The binder covers a mostly helical face of a thermonuclease family protein from Roseobacteraceae, where a hydrophobic patch is bordered by charged side chains. The binder is a nanobody, and both chains are numbered sequentially, not by an antibody scheme.

Target: MVDGDTLWLGRIKVRLNGIDAPERGQPRFAAATRALRDVTRGQVVTRRLNGEKSYDRYIGSCFVGSVDVAAFVIASGNALDCARYSGGRYRSLETQEARRYITQAPYC

Starting nanobody: EVQLQASGGGLVQAGGSLRLSCAASRSGYVPFTSGWYRQAPGKQRELVASIELEGGTNYPDSVKGRFAISRDNAENTVYLQMNSLKPEDTAVYYCNTQDFRGREFWGQGTQVTVSS

The two are predicted to dock like this:
């Protein structure tokens, strides 16, 4: 596990599209990282990459069964929707706590 | 453990409306599916509405178009809006949630009585 919006799948890193998780050093960074670990721990994770790459990361979505792991992290109070890249897909899942304590990145 | 508190039941005349609420007590709990069930005396418990994490809903034909389930993650609460109520909707209504591991949690029932 890298952080709340990036994970290792075998030899590749996948950056979850459309989610804005706390960066290292920001409030709730560890909680967001744990949330992503919890939903993926012991599970088969499937990926749907969108063909984009950023440095050493592929961009896309990941699923445990039918559950979008980004949706899970946001619903757990540990990340915000990044509407520029999601089109607002996850906004209704945001919690009051996340909105209060997480500062959204400027590129969202 | 998650505790679910159901409320909003009561006595209402046929054609009326009620809104049920199901508040979860535990922060950080992420329900994969939430739902409302009802049970009338002498009948089996039946699903009346469900909502999935990303908003997909499901209703049996007996309530479709009259009942609407919704969720407010900011308030950690699931709602059931019941419109055009009929005497046959009289029952104890229960909410539940299910996590992604399949564990279920149930609220206490709330009585809904629809008089003619």
């Amino acid at each position: 596990m890298v952080d709340g919006d990036t994970l290792w799948l075998g030899r590749i890193k996948v950056r979850l599209n459309g989610i804005d998780a706390p960066e290292r050093g920001q409030p709730r960074f560890a909680a967001a990282t744990r949330a992503l670990r919890d939903v993926t721990r012991g599970q088969v994770v499937t990926r749907r990459l969108n063909g984009e790459k950023s440095y050493d990361r592929y961009i896309g979505s990941c699923f445990v069964g039918s559950v979008d792991v980004a949706a899970f992290v946001i619903a757990s109070g540990n990340a915000l929707d990044c509407a520029r890249y999601s089109g607002g897909r996850y906004r209704s899942l945001e919690t009051q706590e996340a909105r209060r304590y997480i500062t959204q990145a400027p590129y969202c | 453990e998650v505790q679910l508190q159901a409320s909003g039941g009561g006595l209402v005349q046929a054609g009326g409306s009620l809104r049920l609420s199901c508040a979860a007590s535990r922060s950080g709990y992420v329900p994969f599916t939430s739902g409302w069930y009802r049970q009338a005396p002498g009948k089996q418990r039946e699903l009346v509405a469900s909502i999935e994490l990303e908003g997909g809903t499901n209703y049996p034909d007996s309530v479709k178009g009259r009942f609407a389930i919704s969720r407010d993650n900011a308030e950690n609460t699931v709602y059931l809006q019941m419109n055009s109520l009929k005497p046959e909707d009289t029952a104890v209504y229960y909410c539940n949630t299910q996590d992604f591991r399949g564990r279920e949690f149930w609220g206490q029932g709330t009585q809904v009585t629809v008089s003619s």

In the nanobody's CDR1, Val30 rests on target Phe72, Ala75 and Ser76, and Phe32 on target Val67. In CDR2, Leu53 and Glu54 both meet target Ala71. In CDR3, Phe100 lies against target Val39 and Phe72, and Arg101 is near target Arg41.

All structures and effects on binding here come from computation, not from experiment. Each candidate is made from the incumbent, the best design so far, and compared with it. Its mutations carry forward only if it takes over.

What does L53I do in CDR2?

Prediction: Affinity is lower. Leu53 packs against target Ala71, whereas the isoleucine candidate has no reliable pose. The two side chains are equal in size, so shape probably matters here.

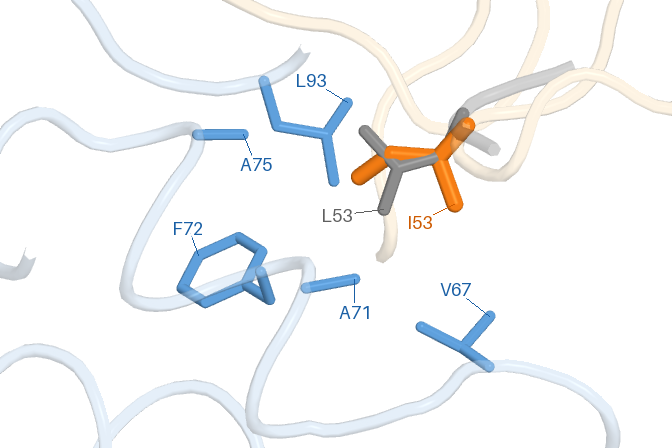
L53I near target Ala71 and Phe72, with the old side chain gray, the new one orange and target residues blue. These views use one predicted model apiece and draw its polar contacts as dashes; a bond that most other predictions lack is treated as absent in the text.

How does S27N+F32H fare in CDR1?

Prediction: It outperforms in silico and becomes the incumbent. Ser27 has no steady partner, while Asn27 grazes target Glu97. His32 trades phenylalanine's packing on target Val67 for light contact with Ser66 and Val67. These faint contacts do not explain the gain, and neither mutation can be credited alone.

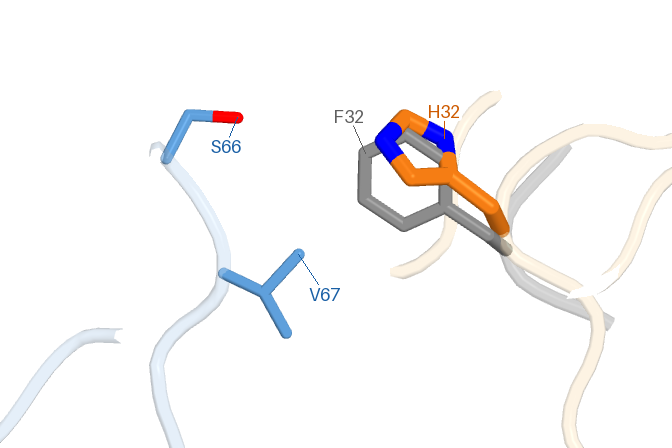
F32H beside target Ser66 and Val67.

What follows from G28Y+L53M?

Prediction: The pair is strongly disfavored by the calculation, and its placement is uncertain. In the incumbent, Gly28 brushes target Ser76 and Leu53 sits on target Ala71. Tyrosine's bulk, methionine's different shape or both could be responsible.

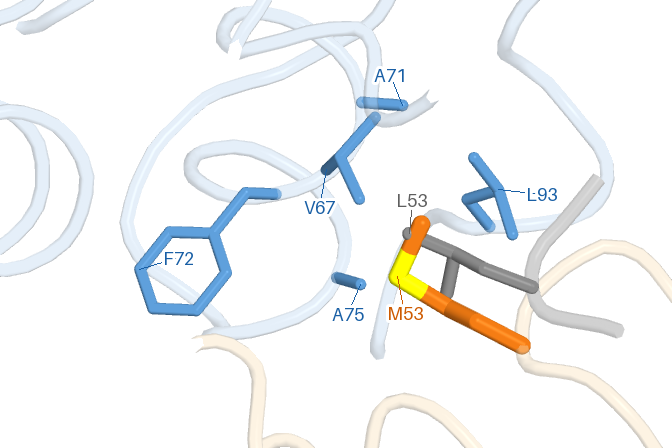
L53M near target Ala71, Phe72 and Ala75.

How does V30I+E54L compare?

Prediction: Predicted affinity is far lower, with no dependable pose. Isoleucine enlarges Val30, which already rests on target Phe72, Ala75 and Ser76. Leucine cannot reproduce the salt bridge from Glu54 to target Arg89. Either change might be costly.

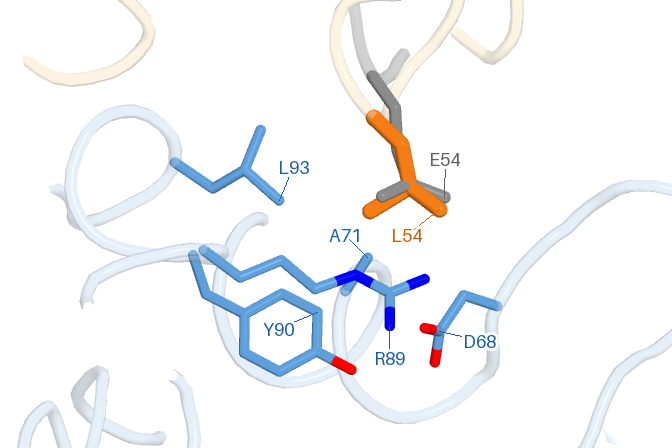
E54L near target Asp68, Ala71 and Arg89.

What happens with L53E+F100Y?

Prediction: Binding is expected to weaken greatly, and no clear pose emerges. Glutamate puts a charge where Leu53 meets the methyl group of target Ala71. Tyrosine adds a hydroxyl to Phe100, which now lies on target Val67 and Phe72. Both add polarity to nonpolar contacts, a plausible penalty.

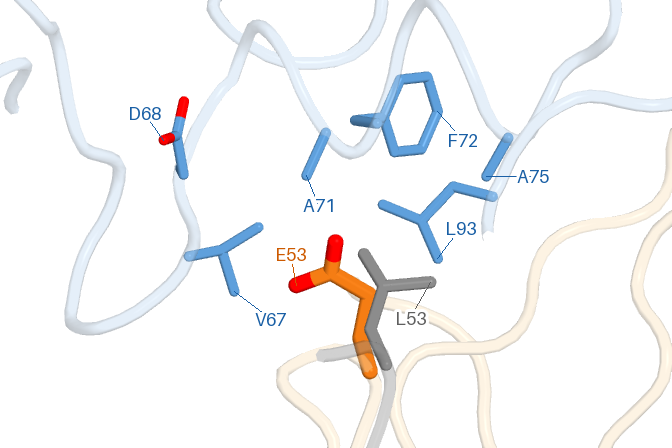
L53E laid onto the earlier pose, near target Asp68 and Ala71.

What is the effect of V30G+F100P?

Prediction: The candidate underperforms badly in silico and has no trustworthy placement. Val30 and Phe100 both press on target Phe72. Glycine removes one side chain, while proline replaces the other and constrains the backbone, so lost packing and altered loops are both possible causes.

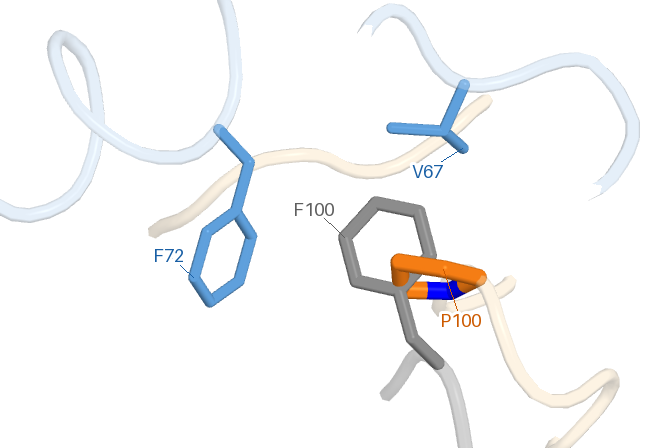
F100P near target Val67 and Phe72.

How do the same positions respond to V30F+F100W?

Prediction: The pair is predicted to diminish binding sharply, leaving the pose unresolved. Both residues that meet target Phe72 grow while staying hydrophobic. Crowding is a reasonable guess, though it cannot be assigned to either from this pair.

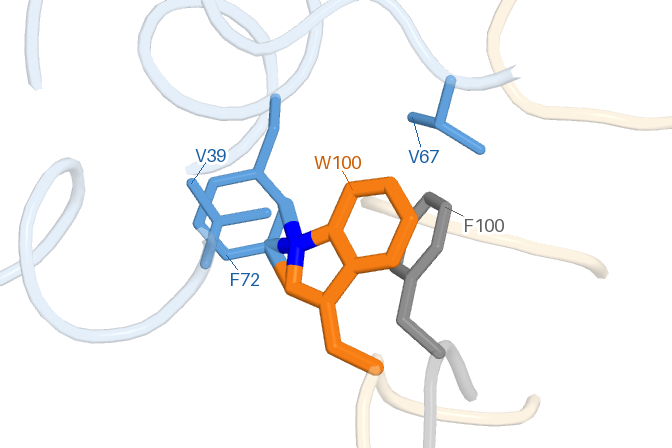
F100W near target Val39, Val67 and Phe72.

What does E54A do?

Prediction: Modelled affinity is much lower, and no reliable pose remains. Glu54 packs on target Ala71 and pairs with target Arg89, despite the like charge of target Asp68 nearby. Alanine removes that possible repulsion along with the salt bridge, which suggests that glutamate's charge and reach are worth more than they cost.

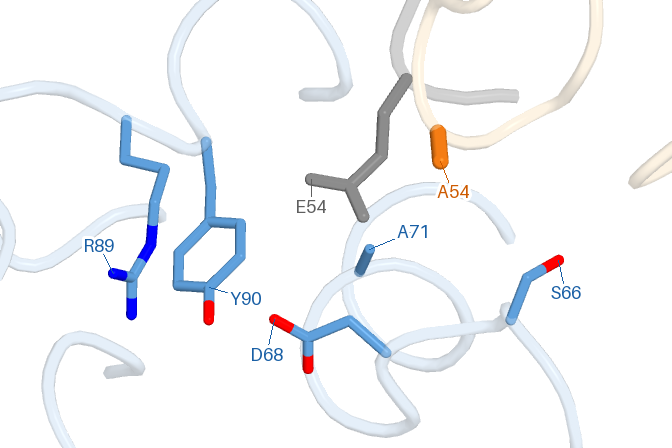
E54A near target Asp68, Ala71 and Arg89.

How does F100H fare in CDR3?

Prediction: It is disfavored by the calculation. Phe100 packs on target Val67 and Phe72, and His100 on target Val39 and Phe72. Meanwhile, the nanobody's His32 gains packing and a hydrogen bond with target Ser66. With histidine at both positions, target Val67 may be poorly covered, though the contacts give no firm explanation.

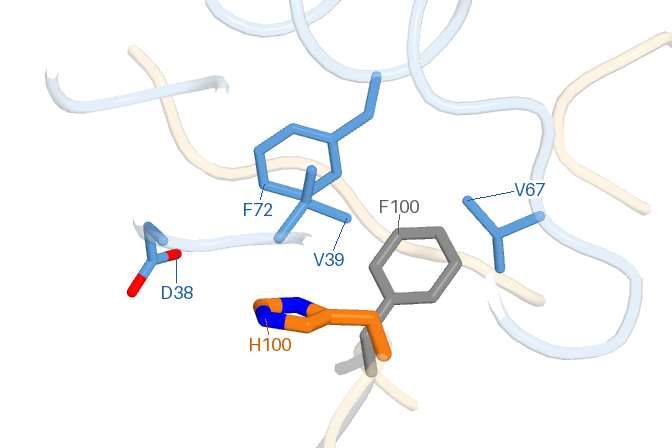
F100H among target Asp38, Val39, Val67 and Phe72.

What comes of H32I?

Prediction: Computed affinity is far higher, making this the incumbent. His32 only grazes target Ser66 and Val67, whereas Ile32 packs on Val67, and the nanobody's Phe100 shifts from target Val67 to Val39. The starting phenylalanine at position 32 also reached Val67, so the gain may reflect how well a compact aliphatic side chain fits there.

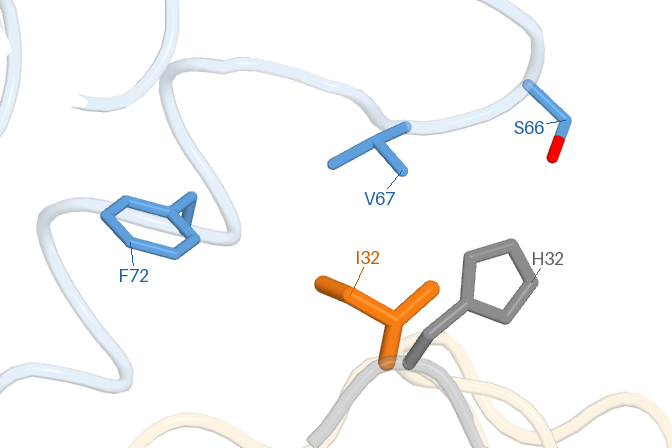
H32I beside target Ser66, Val67 and Phe72.

What does E54H change?

Prediction: It is predicted to weaken binding. His54 skims target Ser66, Val67, Asp68 and Ala71, without glutamate's salt bridge to Arg89. The nanobody's Arg101 gains a hydrogen bond to the backbone of target Arg41, but this apparently does not compensate. As with alanine, the missing negative charge is a likely cause.

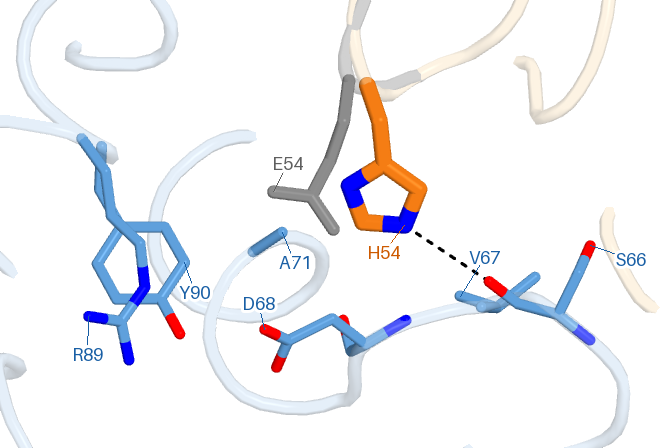
E54H near target Asp68, Ala71 and Arg89.

How does N27H compare?

Prediction: Computed affinity is essentially unchanged, so Asn27 stays. His27 turns a glancing contact with target Glu97 into a hydrogen bond, and the nanobody's Arg101 again bonds to the backbone of target Arg41. Hydrogen bonds at an interface's edge may merely replace ones made with water.

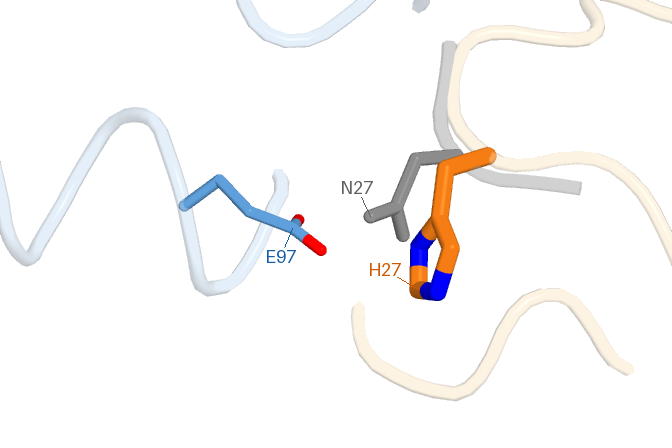
N27H beside target Glu97.

What follows from I32W+E54L?

Prediction: The candidate underperforms by a wide margin in silico, with no settled pose. Tryptophan puts a large ring where Ile32 fits against target Val67, and leucine removes the charge that pairs with target Arg89. Since losing Glu54 is costly by itself, tryptophan's share is unknown.

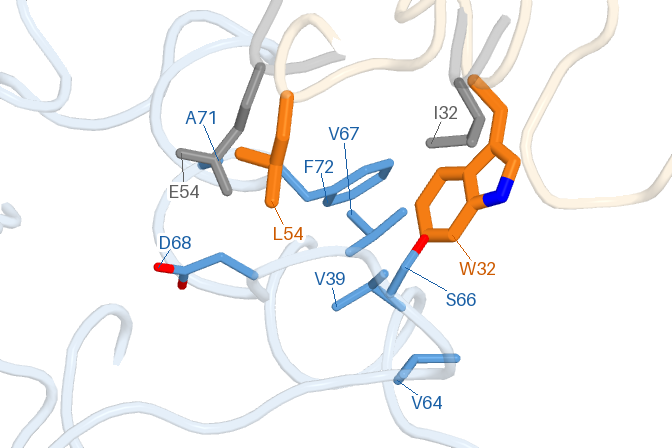
I32W+E54L near target Val67, Asp68, Ala71 and Phe72.

What happens with L53I+F100N?

Prediction: Modelled affinity falls steeply, and the placement is unreliable. Isoleucine on its own already unsettles the pose in place of Leu53, the partner of target Ala71. Asparagine also removes the ring that lies on target Asp38, Val39 and Phe72, which may deepen the loss.

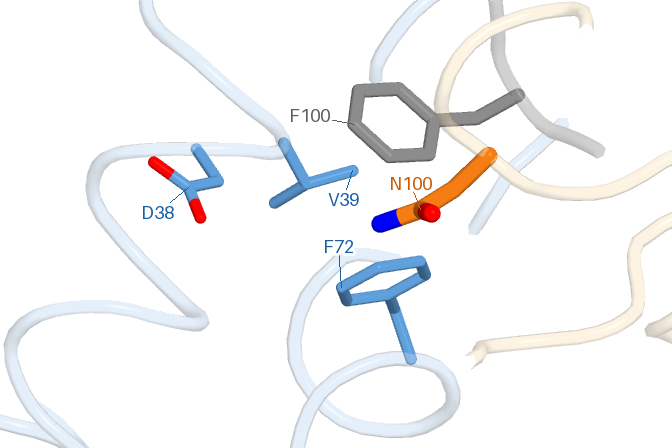
F100N laid onto the earlier pose, near target Asp38, Val39 and Phe72.

What does V30F do alone?

Prediction: It is heavily disfavored by the calculation and yields no convincing pose. Val30 nestles against target Phe72, Ala75 and Ser76. That stretch of helix probably leaves room for a small branched side chain but not for a ring.

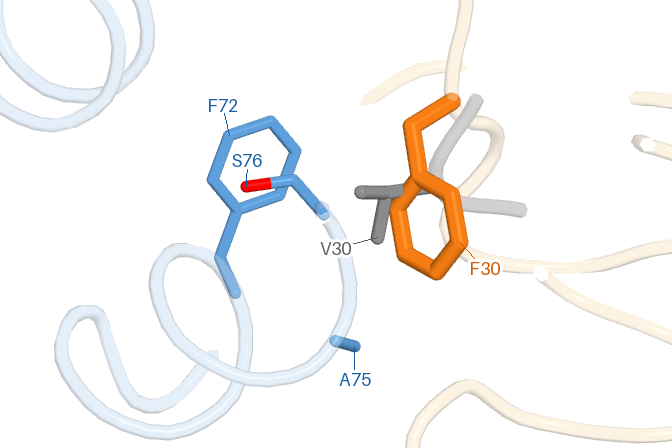
V30F against target Phe72, Ala75 and Ser76.

How does Q98R+F100H fare?

Prediction: The pair is predicted to boost binding and becomes the incumbent. Neither Gln98 nor Arg98 holds a steady contact with the target. His100 keeps phenylalanine's packing on target Asp38, Val39 and Phe72 and adds a hydrogen bond to Asp38. Yet F100H alone underperforms in the earlier design with His32, so the reversal could owe to Ile32, Arg98 or both.

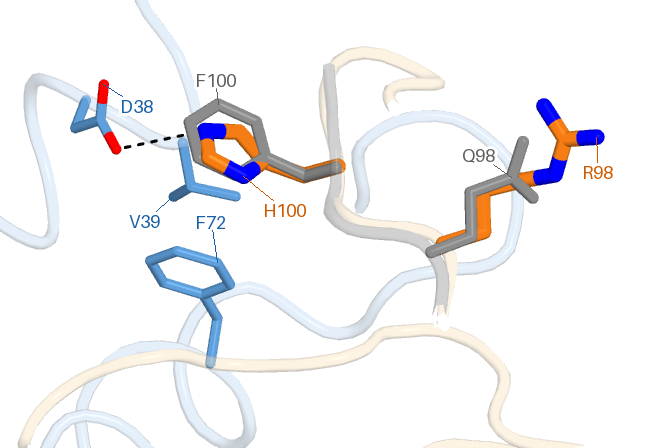
Q98R+F100H, with target Asp38, Val39 and Phe72.

What is the effect of I32N+L53S?

Prediction: Expected affinity is much lower, and the pose is undetermined. Ile32 now packs on target Val67 and Phe72, and Leu53 on target Ala71. Both give way to smaller polar residues, which presumably cover this hydrophobic surface poorly.

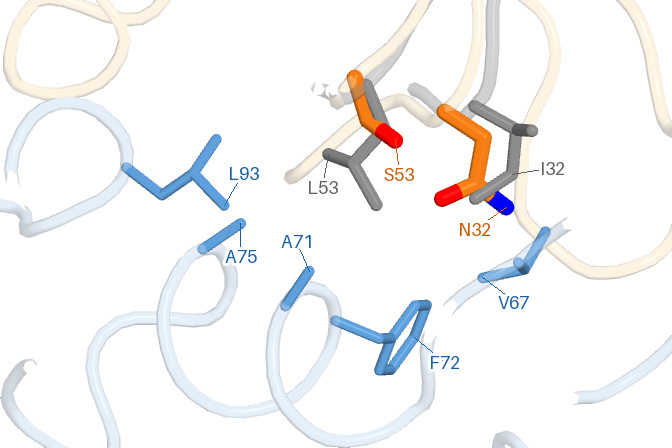
I32N+L53S laid onto the earlier pose, near target Val67, Ala71 and Phe72.

What comes of G28D+R101K?

Prediction: The pair underperforms in silico. Asp28 brushes target Ser76, as glycine does. Arg101 hydrogen-bonds to the backbone of target Asp38 and Arg41 despite the latter's like charge, while Lys101 instead forms a salt bridge with Asp38. The backbone bonds may be worth more, or aspartate may restrict CDR1.

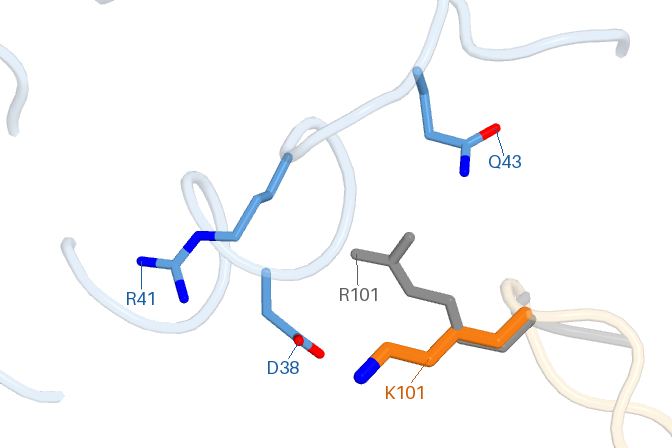
R101K near target Asp38, Arg41 and Gln43.

What does L53A do?

Prediction: It is predicted to weaken binding severely, with no reliable pose. Alanine is nonpolar but probably too short to reproduce leucine's packing on target Ala71. Together with L53I, this suggests that both reach and shape matter.

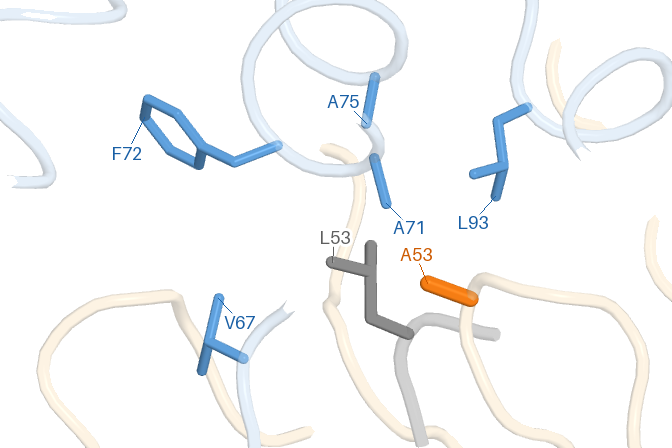
L53A near target Ala71, Phe72 and Ala75.

The best design overall carries S27N+F32I+Q98R+F100H relative to the start. Its predicted affinity is far higher, and its interface is modelled with confidence.

Final nanobody: EVQLQASGGGLVQAGGSLRLSCAASRNGYVPITSGWYRQAPGKQRELVASIELEGGTNYPDSVKGRFAISRDNAENTVYLQMNSLKPEDTAVYYCNTRDHRGREFWGQGTQVTVSS

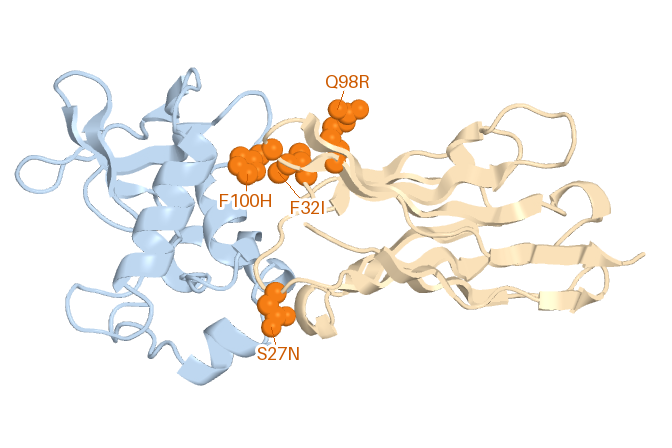
The final complex, with the target pale blue, the nanobody pale orange and side chains that differ from the start as orange spheres.

On this target, the predictions favor closely fitted aliphatic side chains over the hydrophobic patch: binder Val30 on target Phe72, Ala75 and Ser76, Ile32 on Val67 and Phe72, and Leu53 on Ala71. At the border, they favor an acid at binder position 54, where glutamate reaches target Arg89.

In CDR3, a modest ring at position 100 covers target Val39 and Phe72. Histidine there also bonds to target Asp38, but is favored only in the design with Ile32 and Arg98. Binder Arg101 holds the target's backbone at Asp38 and Arg41. In the framework, the untested Asn73 and Ala74 meet target Leu93 and Gln96, respectively.

The predictions argue against a bulky ring at binder position 30, shortening or reshaping Leu53, and removing the charge of Glu54. They also warn against counting on an extra hydrogen bond or salt bridge alone to improve a design.